# Shaping a minibinder against a Xanthomonadaceae NAD(+) diphosphatase

A loop tryptophan, with a proline beside it, marked this site on a Xanthomonadaceae NAD(+) diphosphatase, amid arginines and other aromatic residues. All structures and outcomes here were predicted by computer, with no experimental check.

Target sequence: MPSPSFAFIDGALDRAEHVRSDSARLATLWPDARVLLLDADGRAQADDAGALRASTGARHPDRSADAVLLGLDGGQAWFALPLLADESGDSDQRVDLRTAAATWPVRDATAFAQARAVLHWRARHRYCGACGGALRYDRAGWLGRCTQCHLEHYPRTDPAVIVAVTDGERLLLGRQANWPARRYSTLAGFVEPGETLEQTVVREVFEESAVRVRSCRYLASQPWPFPSSLMLGFVAEAETDVPRVNDVELEDARWFTRDEVGAALRGETKDAGLLVSPRLSISRWLIETWHASL

Starting 76-residue minibinder: MSKFAEKFEELKDEYNMSDEELFFLFEALLNKFNEDRGKDFNPDDEDEMEEFFEKFEDFVFFYYGENIFFDDDDYY

The two are predicted to dock like this:
Amino acid sequence: MPSPSFAFIDGALDRAEHVRSDSARLATLWPDARVLLLDADGRAQADDAGALRASTGARHPDRSADAVLLGLDGGQAWFALPLLADESGDSDQRVDLRTAAATWPVRDATAFAQARAVLHWRARHRYCGACGGALRYDRAGWLGRCTQCHLEHYPRTDPAVIVAVTDGERLLLGRQANWPARRYSTLAGFVEPGETLEQTVVREVFEESAVRVRSCRYLASQPWPFPSSLMLGFVAEAETDVPRVNDVELEDARWFTRDEVGAALRGETKDAGLLVSPRLSISRWLIETWHASL
Amino acid sequence: MSKFAEKFEELKDEYNMSDEELFFLFEALLNKFNEDRGKDFNPDDEDEMEEFFEKFEDFVFFYYGENIFFDDDDYY
């Protein structure tokens, strides 16, 4: 099985949950901390070459309470902080997360993904859903507490399955109408409240393609903060059904032979034939993993 | 028109991009490509041209093309 190489999976930062509520420790860490500044559109400050332009806590002495602790790299804390309108002066370059995934060191891009997810959550959770009171953020940005009813609010991640569906010989891939010609990818869909991941796999594959899944197995996952998903990667064994699509989800779904998939993965289909998912997505890794099996 | 320019126009049309959008992505990946190799890209070298464009097409599709994962901030 190939090693995962898709975006946002660097786990080197120590999340340091116990530090999130330690005010004295946070104050000690802040001056020398690495601080990522994100604007309201979720873009990070960058230098002229497009690399991360991190700040330090010392440059923002009165803003530590607004910051999100991302984690620790040895003795150095990494934080994220919303960029204020009056701080976005001059000739700052801004880089969105998709560009950073392709061009930044993997640790910086992974930290950016985490920061974007948490800051997006905070921007959309300024008021309590239960009583309408304003939220105040505690625990280094990881807890929203209602100032009126005191209900606690935590960051959310939306689970979705993404599935390499095989009948043993072939791989089922689908495409949306607005994709570039000949591009196909694995099927995917959100987990609904009350479902297991495996039930979601069976349901989504059938709803999108009319293909019946007999069994599935978890392989790996990819954080996908666009805005707040977790992609949960599966391989599924299916009946040899003829795919049928609805025009709402997919334009087309097809069985591809192992040779067709192999040619696409080797870059032999540039002029004609199947084109598959980009290397930074878990979808590509699922296709590669299936092709390498047996 | 050079092979490079032909490919740029194909990508621009395929994704309905402006020159500015495509050039922004090109510069971003070019900087990374040069940094990883420790030397500047040579567009007259056929092997380097093929390697760069394979990565660039992949990146453009990652950026615009793969939306099967739920790409709409308006959803939430």
């Amino acid at each position: 099985m190939p090693s995962p190489s898709f975006a946002f999976i660097d786990g080197a930062l120590d999340r340091a949950e116990h530090v999130r509520s330690d005010s004295a420790r946070l104050a000690t860490l802040w001056p020398d901390a690495r601080v990522l500044l994100l604007d309201a559109d979720g873009r990070a400050q960058a230098d002229d070459a497009g690399a991360l332009r991190a700040s330090t806590g010392a440059r923002h002495p009165d803003r530590s309470a607004d910051a999100v602790l991302l984690g620790l790299d040895g003795g150095q804390a990494w934080f994220a902080l919303p960029l204020l309108a009056d701080e976005s002066g001059d000739s700052d370059q801004r880089v969105d997360l998709r560009t950073a995934a392709a061009t930044w060191p993997v640790r910086d891009a992974t930290a950016f993904a985490q920061a974007r997810a948490v800051l997006h959550w905070r921007a959309r959770h300024r008021y309590c859903g239960a009583c309408g009171g304003a939220l105040r953020y505690d625990r280094a940005g990881w807890l929203g507490r209602c100032t009126q009813c005191h209900l606690e609010h935590y960051p959310r991640t939306d689970p979705a399955v993404i599935v390499a569906v095989t009948d043993g010989e072939r791989l089922l891939l689908g495409r949306q109408a607005n994709w570039p010609a000949r591009r196909y990818s694995t099927l995917a869909g959100f987990v609904e409240p009350g479902e297991t991941l495996e039930q979601t796999v069976v349901r989504e594959v059938f709803e999108e393609s009319a293909v019946r899944v007999r069994s599935c197995r978890y392989l790996a996952s990819q954080p996908w903060p666009f805005p707040s998903s977790l992609m949960l990667g599966f391989v599924a064994e299916a009946e040899t059904d003829v795919p049928r699509v609805n025009d709402v989800e997919l334009e087309d779904a097809r069985w591809f032979t192992r040779d067709e998939v192999g040619a696409a993965l080797r870059g032999e289909t540039k002029d004609a034939g199947l084109l598959v998912s980009p290397r930074l997505s878990i979808s590509r890794w699922l296709i590669e993993t299936w092709h390498a099996s047996l | 028109m050079s092979k490079f320019a032909e490919k740029f126009e194909e990508l621009k049309d395929e994704y309905n991009m402006s020159d500015e959008e495509l050039f922004f992505l090109f510069e971003a990946l070019l900087n990374k490509f040069n940094e990883d190799r420790g030397k500047d890209f040579n567009p007259d070298d056929e092997d380097e041209m093929e390697e760069f464009f394979e990565k660039f097409e992949d990146f453009v599709f990652f950026y615009y093309g793969e939306n099967i994962f739920f790409d709409d901030d308006d959803y939430y």

The binder faced the site mainly with its third helix and the following tail. Below, mutated residues are always the binder's, and their contact partners are the target's.

## 1. Phe62 to Tyr, Ile68 to Glu, Asp71 to Glu

Phe62 nestled among the target's Arg98, Ala101, Trp224, Pro278 and Leu280. In the tail, Ile68 leaned on Trp179 and Asp71 grazed Phe226. This variant's affinity was estimated to be lower than that of the starting design, which stayed in place.

Tyr62 kept the same neighbours and Glu71 reached Phe190, but Glu68 left Trp179, and the binder's Asp58 traded Arg279 for Arg183. The lost hydrophobic contact or a hydroxyl in a largely nonpolar pocket could have been responsible.

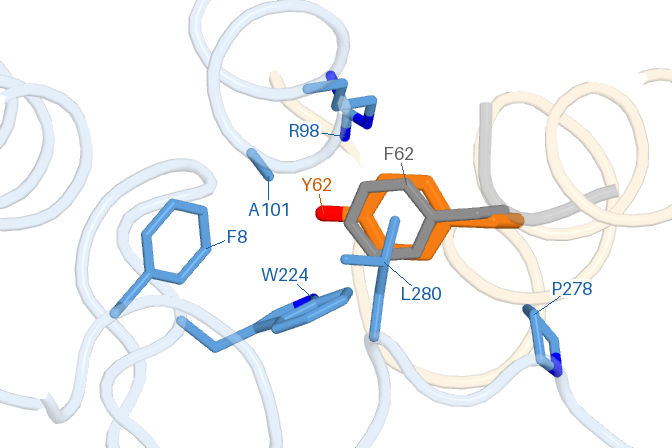
Phe62 to Tyr, with the old side chain gray, the new one orange and target residues, including Arg98, Trp224 and Pro278, blue. These views use one predicted model apiece and draw its polar contacts as dashes; only those that persist from model to model count as bonds in the text.

## 2. Tyr15 to Phe, Tyr76 to Phe

Tyr15, in the first helix, rested on the target's Pro180, while the terminal Tyr76 brushed Arg124. Removing both hydroxyls was predicted to strengthen binding, and this variant became the running best.

Phe15 stayed on Pro180, Phe76 remained peripheral, and the binder's Glu14 gained a salt bridge with Arg183. Phenylalanine may have suited the nonpolar proline better, though neither mutation was tested alone.

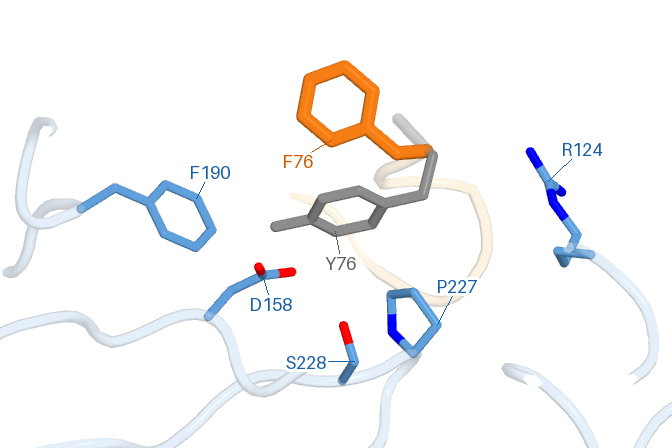
Tyr76 to Phe, with the target's Arg124, Phe190 and Pro227.

## 3. Phe61 to Trp, Glu66 to Ala

In the third helix, Phe61 lay against the target's Arg183, Ser277 and Pro278, and Glu66 only skimmed Arg98. Adding these mutations was expected to make binding tighter, so both were carried forward.

The binder settled differently. Trp61 kept the old partners, added Trp179 and hydrogen-bonded to the Val276 backbone, which a phenylalanine side chain cannot do. Ala66 tucked against Arg98, Trp224 and Phe226. A larger ring and a smaller neighbour probably improved the fit together.

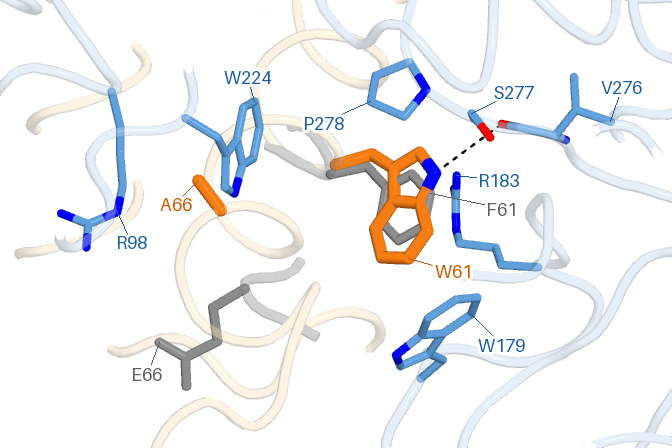
Phe61 to Trp and Glu66 to Ala, with the target's Arg98, Trp179, Trp224 and Val276.

## 4. Tyr64 to Trp, Gly65 to Leu, Phe69 to Arg

Tyr64 touched the target's Pro180 and hydrogen-bonded to the Asn178 backbone. Neighbouring Gly65 had no lasting partner, and Phe69 in the tail met Met231. The variant behaved in the model as an improved binder and became the running best.

Trp64 spread across Asn178, Trp179 and Pro180, while Leu65 bridged Trp179 and Pro278. Arg69 merely brushed Phe226. Fuller coverage of the Trp179 loop plausibly outweighed the lost contacts, and leucine also favors helices more than glycine does.

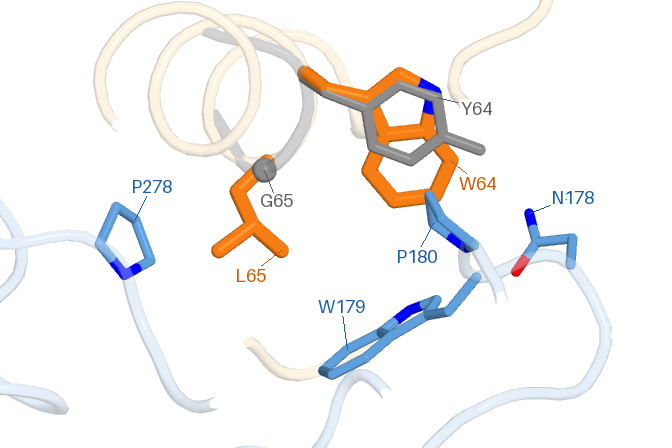
Tyr64 to Trp and Gly65 to Leu, with the target's Asn178, Trp179, Pro180 and Pro278.

## 5. Leu29 to Tyr, Glu57 to Asp, Asn67 to Ala

Leu29, in the second helix, grazed the target's Thr103. In the third, Glu57 formed a salt bridge with Arg183 and Asn67 lay against Arg98. Affinity was estimated to be close to that of the running best, which was retained.

Asp57 preserved the bridge, suggesting that either acid could serve. Tyr29 stayed marginal, and Ala67 loosened the Arg98 contact at no evident cost.

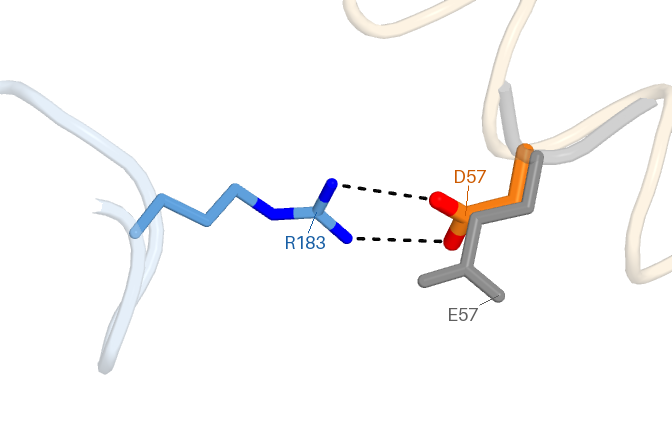
Glu57 to Asp, beside the target's Arg183.

## 6. Asn16 to Gly, Tyr75 to Asp

Asn16 sat in a loop with no regular target partner. Near the tail's end, Tyr75 touched Ala188 and hydrogen-bonded through its backbone to Gln176. The mutations were predicted to leave binding essentially unchanged and were not kept.

Neither new residue held a contact, so the tyrosine's interactions apparently contributed little.

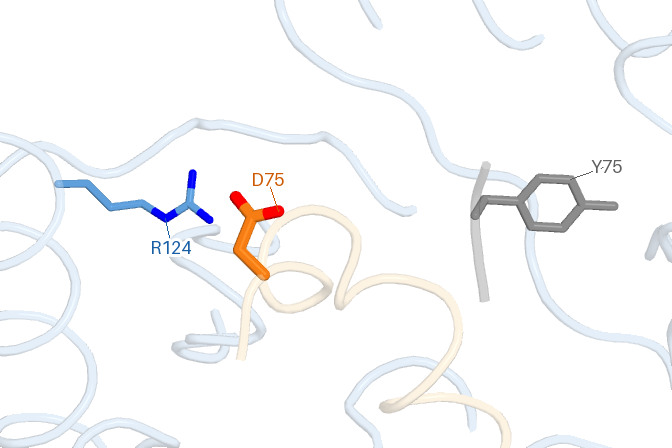
Tyr75 to Asp near the target's Arg124, with the old binder overlaid on the new pose.

## 7. Glu14 to Tyr, Ala28 to Gly, Lys32 to Glu

Glu14 met the target's Pro180 and paired with Arg183. In the second helix, Ala28 skimmed Thr99 and Thr103, and Lys32 rested on Thr103. These mutations were expected to make binding weaker and were dropped.

Tyr14 hydrogen-bonded to Arg183 and the Ala181 backbone but gave up the salt bridge. Gly28 and Glu32 kept similar contacts, while the binder's Tyr63 lost its hydrogen bond to Asp96. Either polar loss, or a helix loosened by glycine, might explain the result.

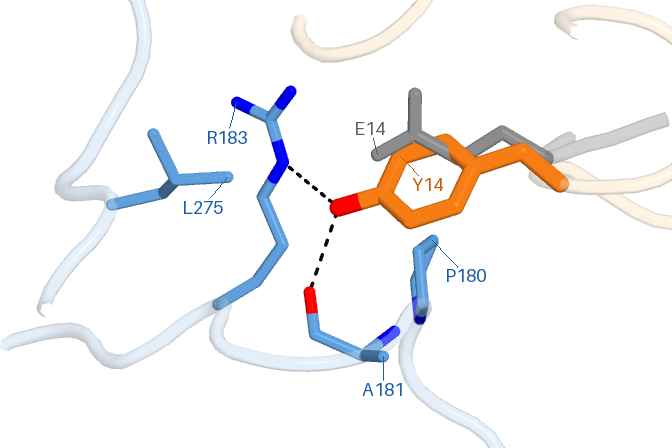
Glu14 to Tyr, with the target's Pro180, Ala181 and Arg183.

## 8. Ala28 to Leu, Asp72 to Met

Ala28 lay just within reach of the target's Thr99 and Thr103, and Asp72 in the tail had no consistent partner. The variant was modelled as a compromised binder and set aside.

Leu28 pressed on Thr99 and Met72 reached Gln176. However, the binder's Tyr63 again left Asp96, and its Asn67 left Arg98. The added bulk may have disturbed those neighbouring interactions.

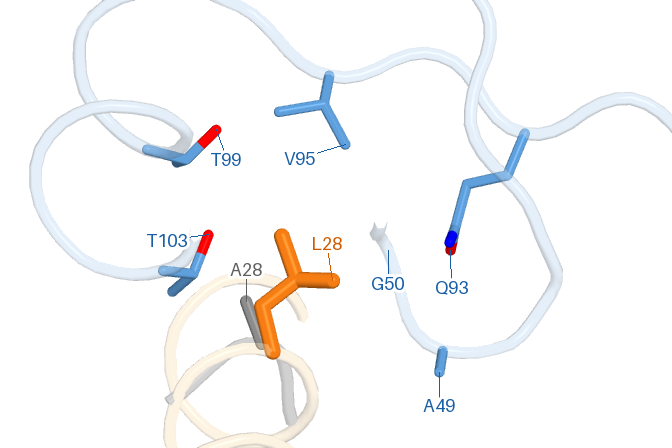
Ala28 to Leu, with the target's Val95, Thr99 and Thr103.

## 9. Ala66 to Arg, Tyr75 to Phe

Ala66 fitted against the target's Arg98, Trp224 and Phe226, while Tyr75 contacted Gln176 and Ala188. Affinity was estimated to be lower than that of the running best, and neither mutation was kept.

The binder moved, Arg66 found no stable partner, and Phe75 only grazed His120. The binder's Tyr63 also lost Asp96. Since position 75 had tolerated aspartate, the likelier cause was a long, positive side chain in a tight space beside Arg98.

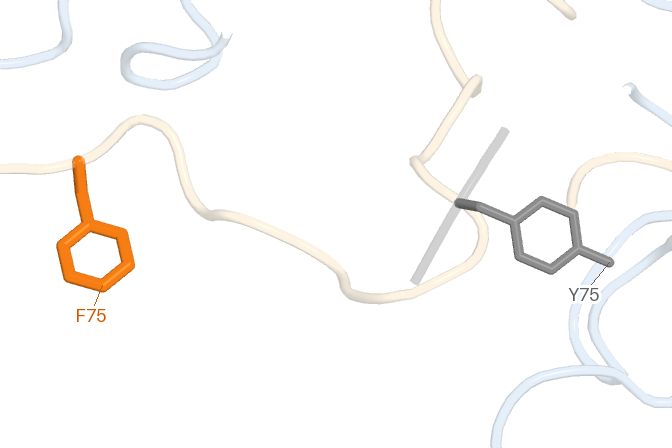
Tyr75 to Phe, with the old binder overlaid on the new pose and no target residue near enough to draw.

## 10. Glu54 to Asp, Tyr75 to Asp

Glu54, in the third helix, formed a salt bridge with the target's Arg279, and Tyr75 lay by Gln176 and Ala188. The pair was predicted to leave binding about the same, so the running best stood.

Asp54 paired with both Lys270 and Arg279, and the binder's Asp58 also bridged to Arg279, while Asp75 only brushed Glu249. The extra charge pairs seemingly added little, perhaps because water competes for them.

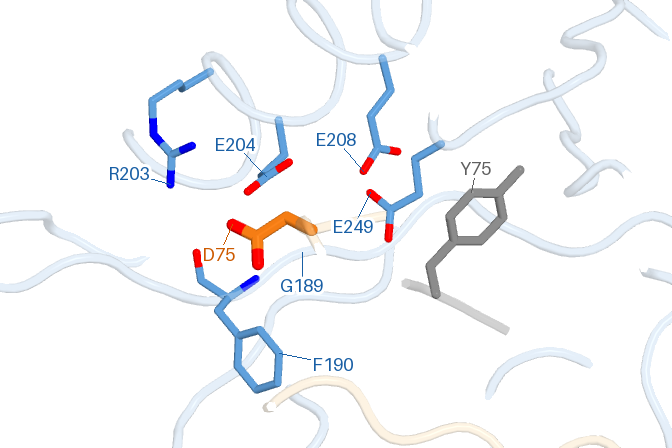
Tyr75 to Asp, with the old binder overlaid on the new pose, near the target's Phe190, Arg203 and Glu249.

## 11. Leu65 to Phe, Arg69 to Lys, Phe76 to Leu

Leu65 spanned the target's Trp179 and Pro278. In the tail, Arg69 grazed Phe226, and Phe76 skimmed Trp179, Ser185 and Thr186. With these mutations, binding was expected to be little different, and they were not adopted.

Phe65 kept Pro278 and exchanged Trp179 for Ser185, Trp224 and Ser281, suggesting room for either hydrophobic shape. Lys69 brushed Gln176, and Leu76 had no lasting contact.

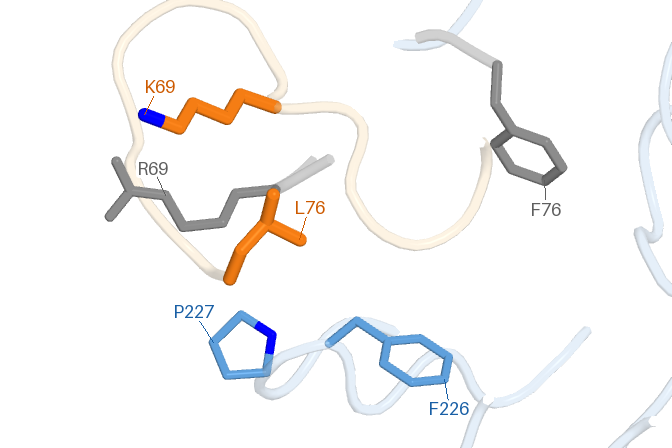
Phe76 to Leu and Arg69 to Lys, with the old binder overlaid on the new pose, near the target's Phe226 and Pro227.

## 12. Arg69 to Ile, Asp74 to Val

Both tail residues made only glancing contacts, Arg69 with the target's Phe226 and Asp74 with Gln176 and Glu249. The variant was computed to be equivalent to the running best and did not replace it.

Ile69 held no partner and Val74 just reached Gln176. Hydrophobic side chains presumably gained nothing without a surface to cover.

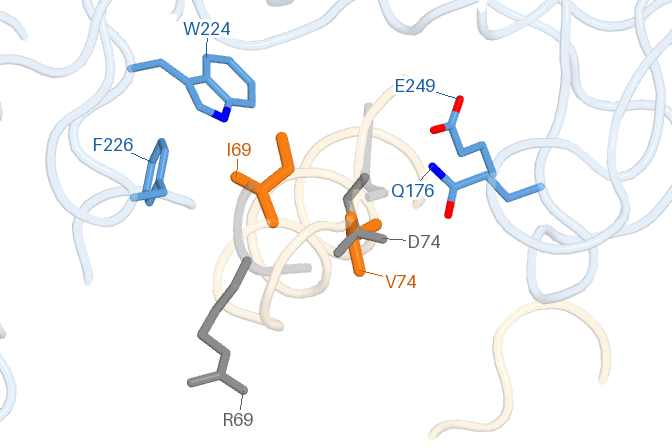
Asp74 to Val and Arg69 to Ile, with the target's Gln176, Phe226 and Glu249.

## 13. Phe53 to Leu, Glu54 to Asp

In the third helix, Phe53 had no regular target contact, and Glu54 paired with Arg279. Estimated affinity was close to that of the running best, which remained.

Leu53 stayed out of the interface, and Asp54 switched to Lys270. Either basic partner appeared adequate.

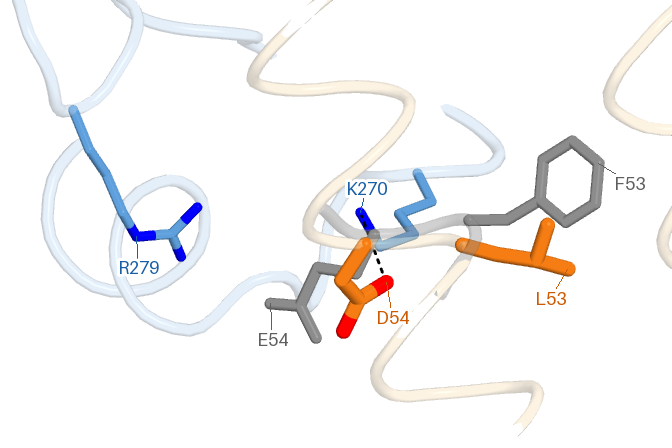
Glu54 to Asp and Phe53 to Leu, with the target's Lys270 and Arg279.

## 14. Asn31 to Ala, Asn67 to Ala

Asn31, in the second helix, hydrogen-bonded to the target's Ala49 backbone, and Asn67 leaned on Arg98. The mutations were predicted to leave binding much as it was and were not kept.

Both alanines retained only faint contact, while the binder's Tyr75 gained Phe190. Neither amide seemed essential.

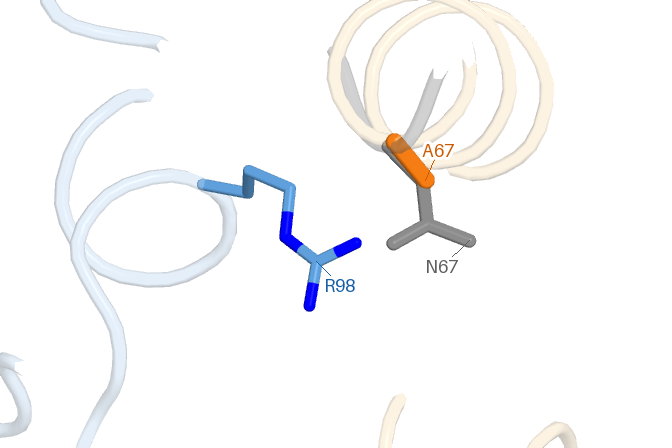
Asn67 to Ala, beside the target's Arg98.

## What this target wants

The overall best was variant 4, predicted to bind far better than the start, with a confidently modelled interface. It carried Phe15, Trp61, Trp64, Leu65, Ala66, Arg69 and Phe76.

Final sequence: MSKFAEKFEELKDEFNMSDEELFFLFEALLNKFNEDRGKDFNPDDEDEMEEFFEKFEDFVWFYWLANIRFDDDDYF

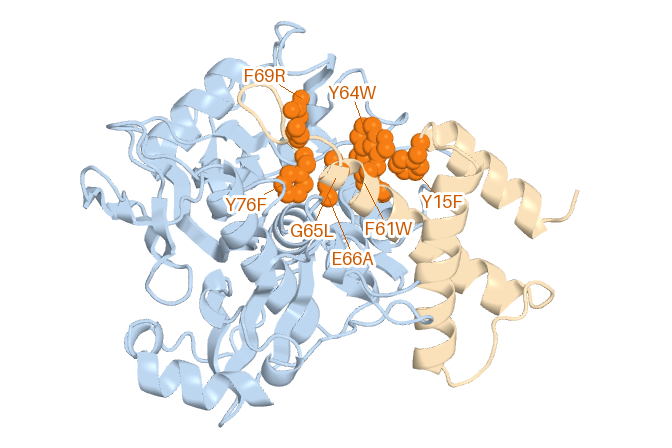
The final complex, with the target pale blue, the binder pale orange and side chains that differ from the start as orange spheres.

The predictions favored a hydrophobic third helix covering the target's Trp179, Pro180 and Pro278, with tryptophans at binder positions 61 and 64 and leucine or phenylalanine at 65. They also favored keeping the binder's Phe62 against Trp224 and Leu280, Phe15 on Pro180, and a small residue at 66 beside Arg98.

Around that core, the best models placed acids at binder positions 14 and 57 facing Arg183, and at 54 and 58 near Arg279. The tail tolerated varied chemistry at 69 and 74 to 76.

The predictions argued against arginine at 66, replacing Ala28, and combining Tyr62 with Glu68, although each came with other mutations. Loss of the hydrogen bond from the binder's Tyr63 to the target's Asp96 repeatedly accompanied weaker predicted binding, making it a contact worth preserving.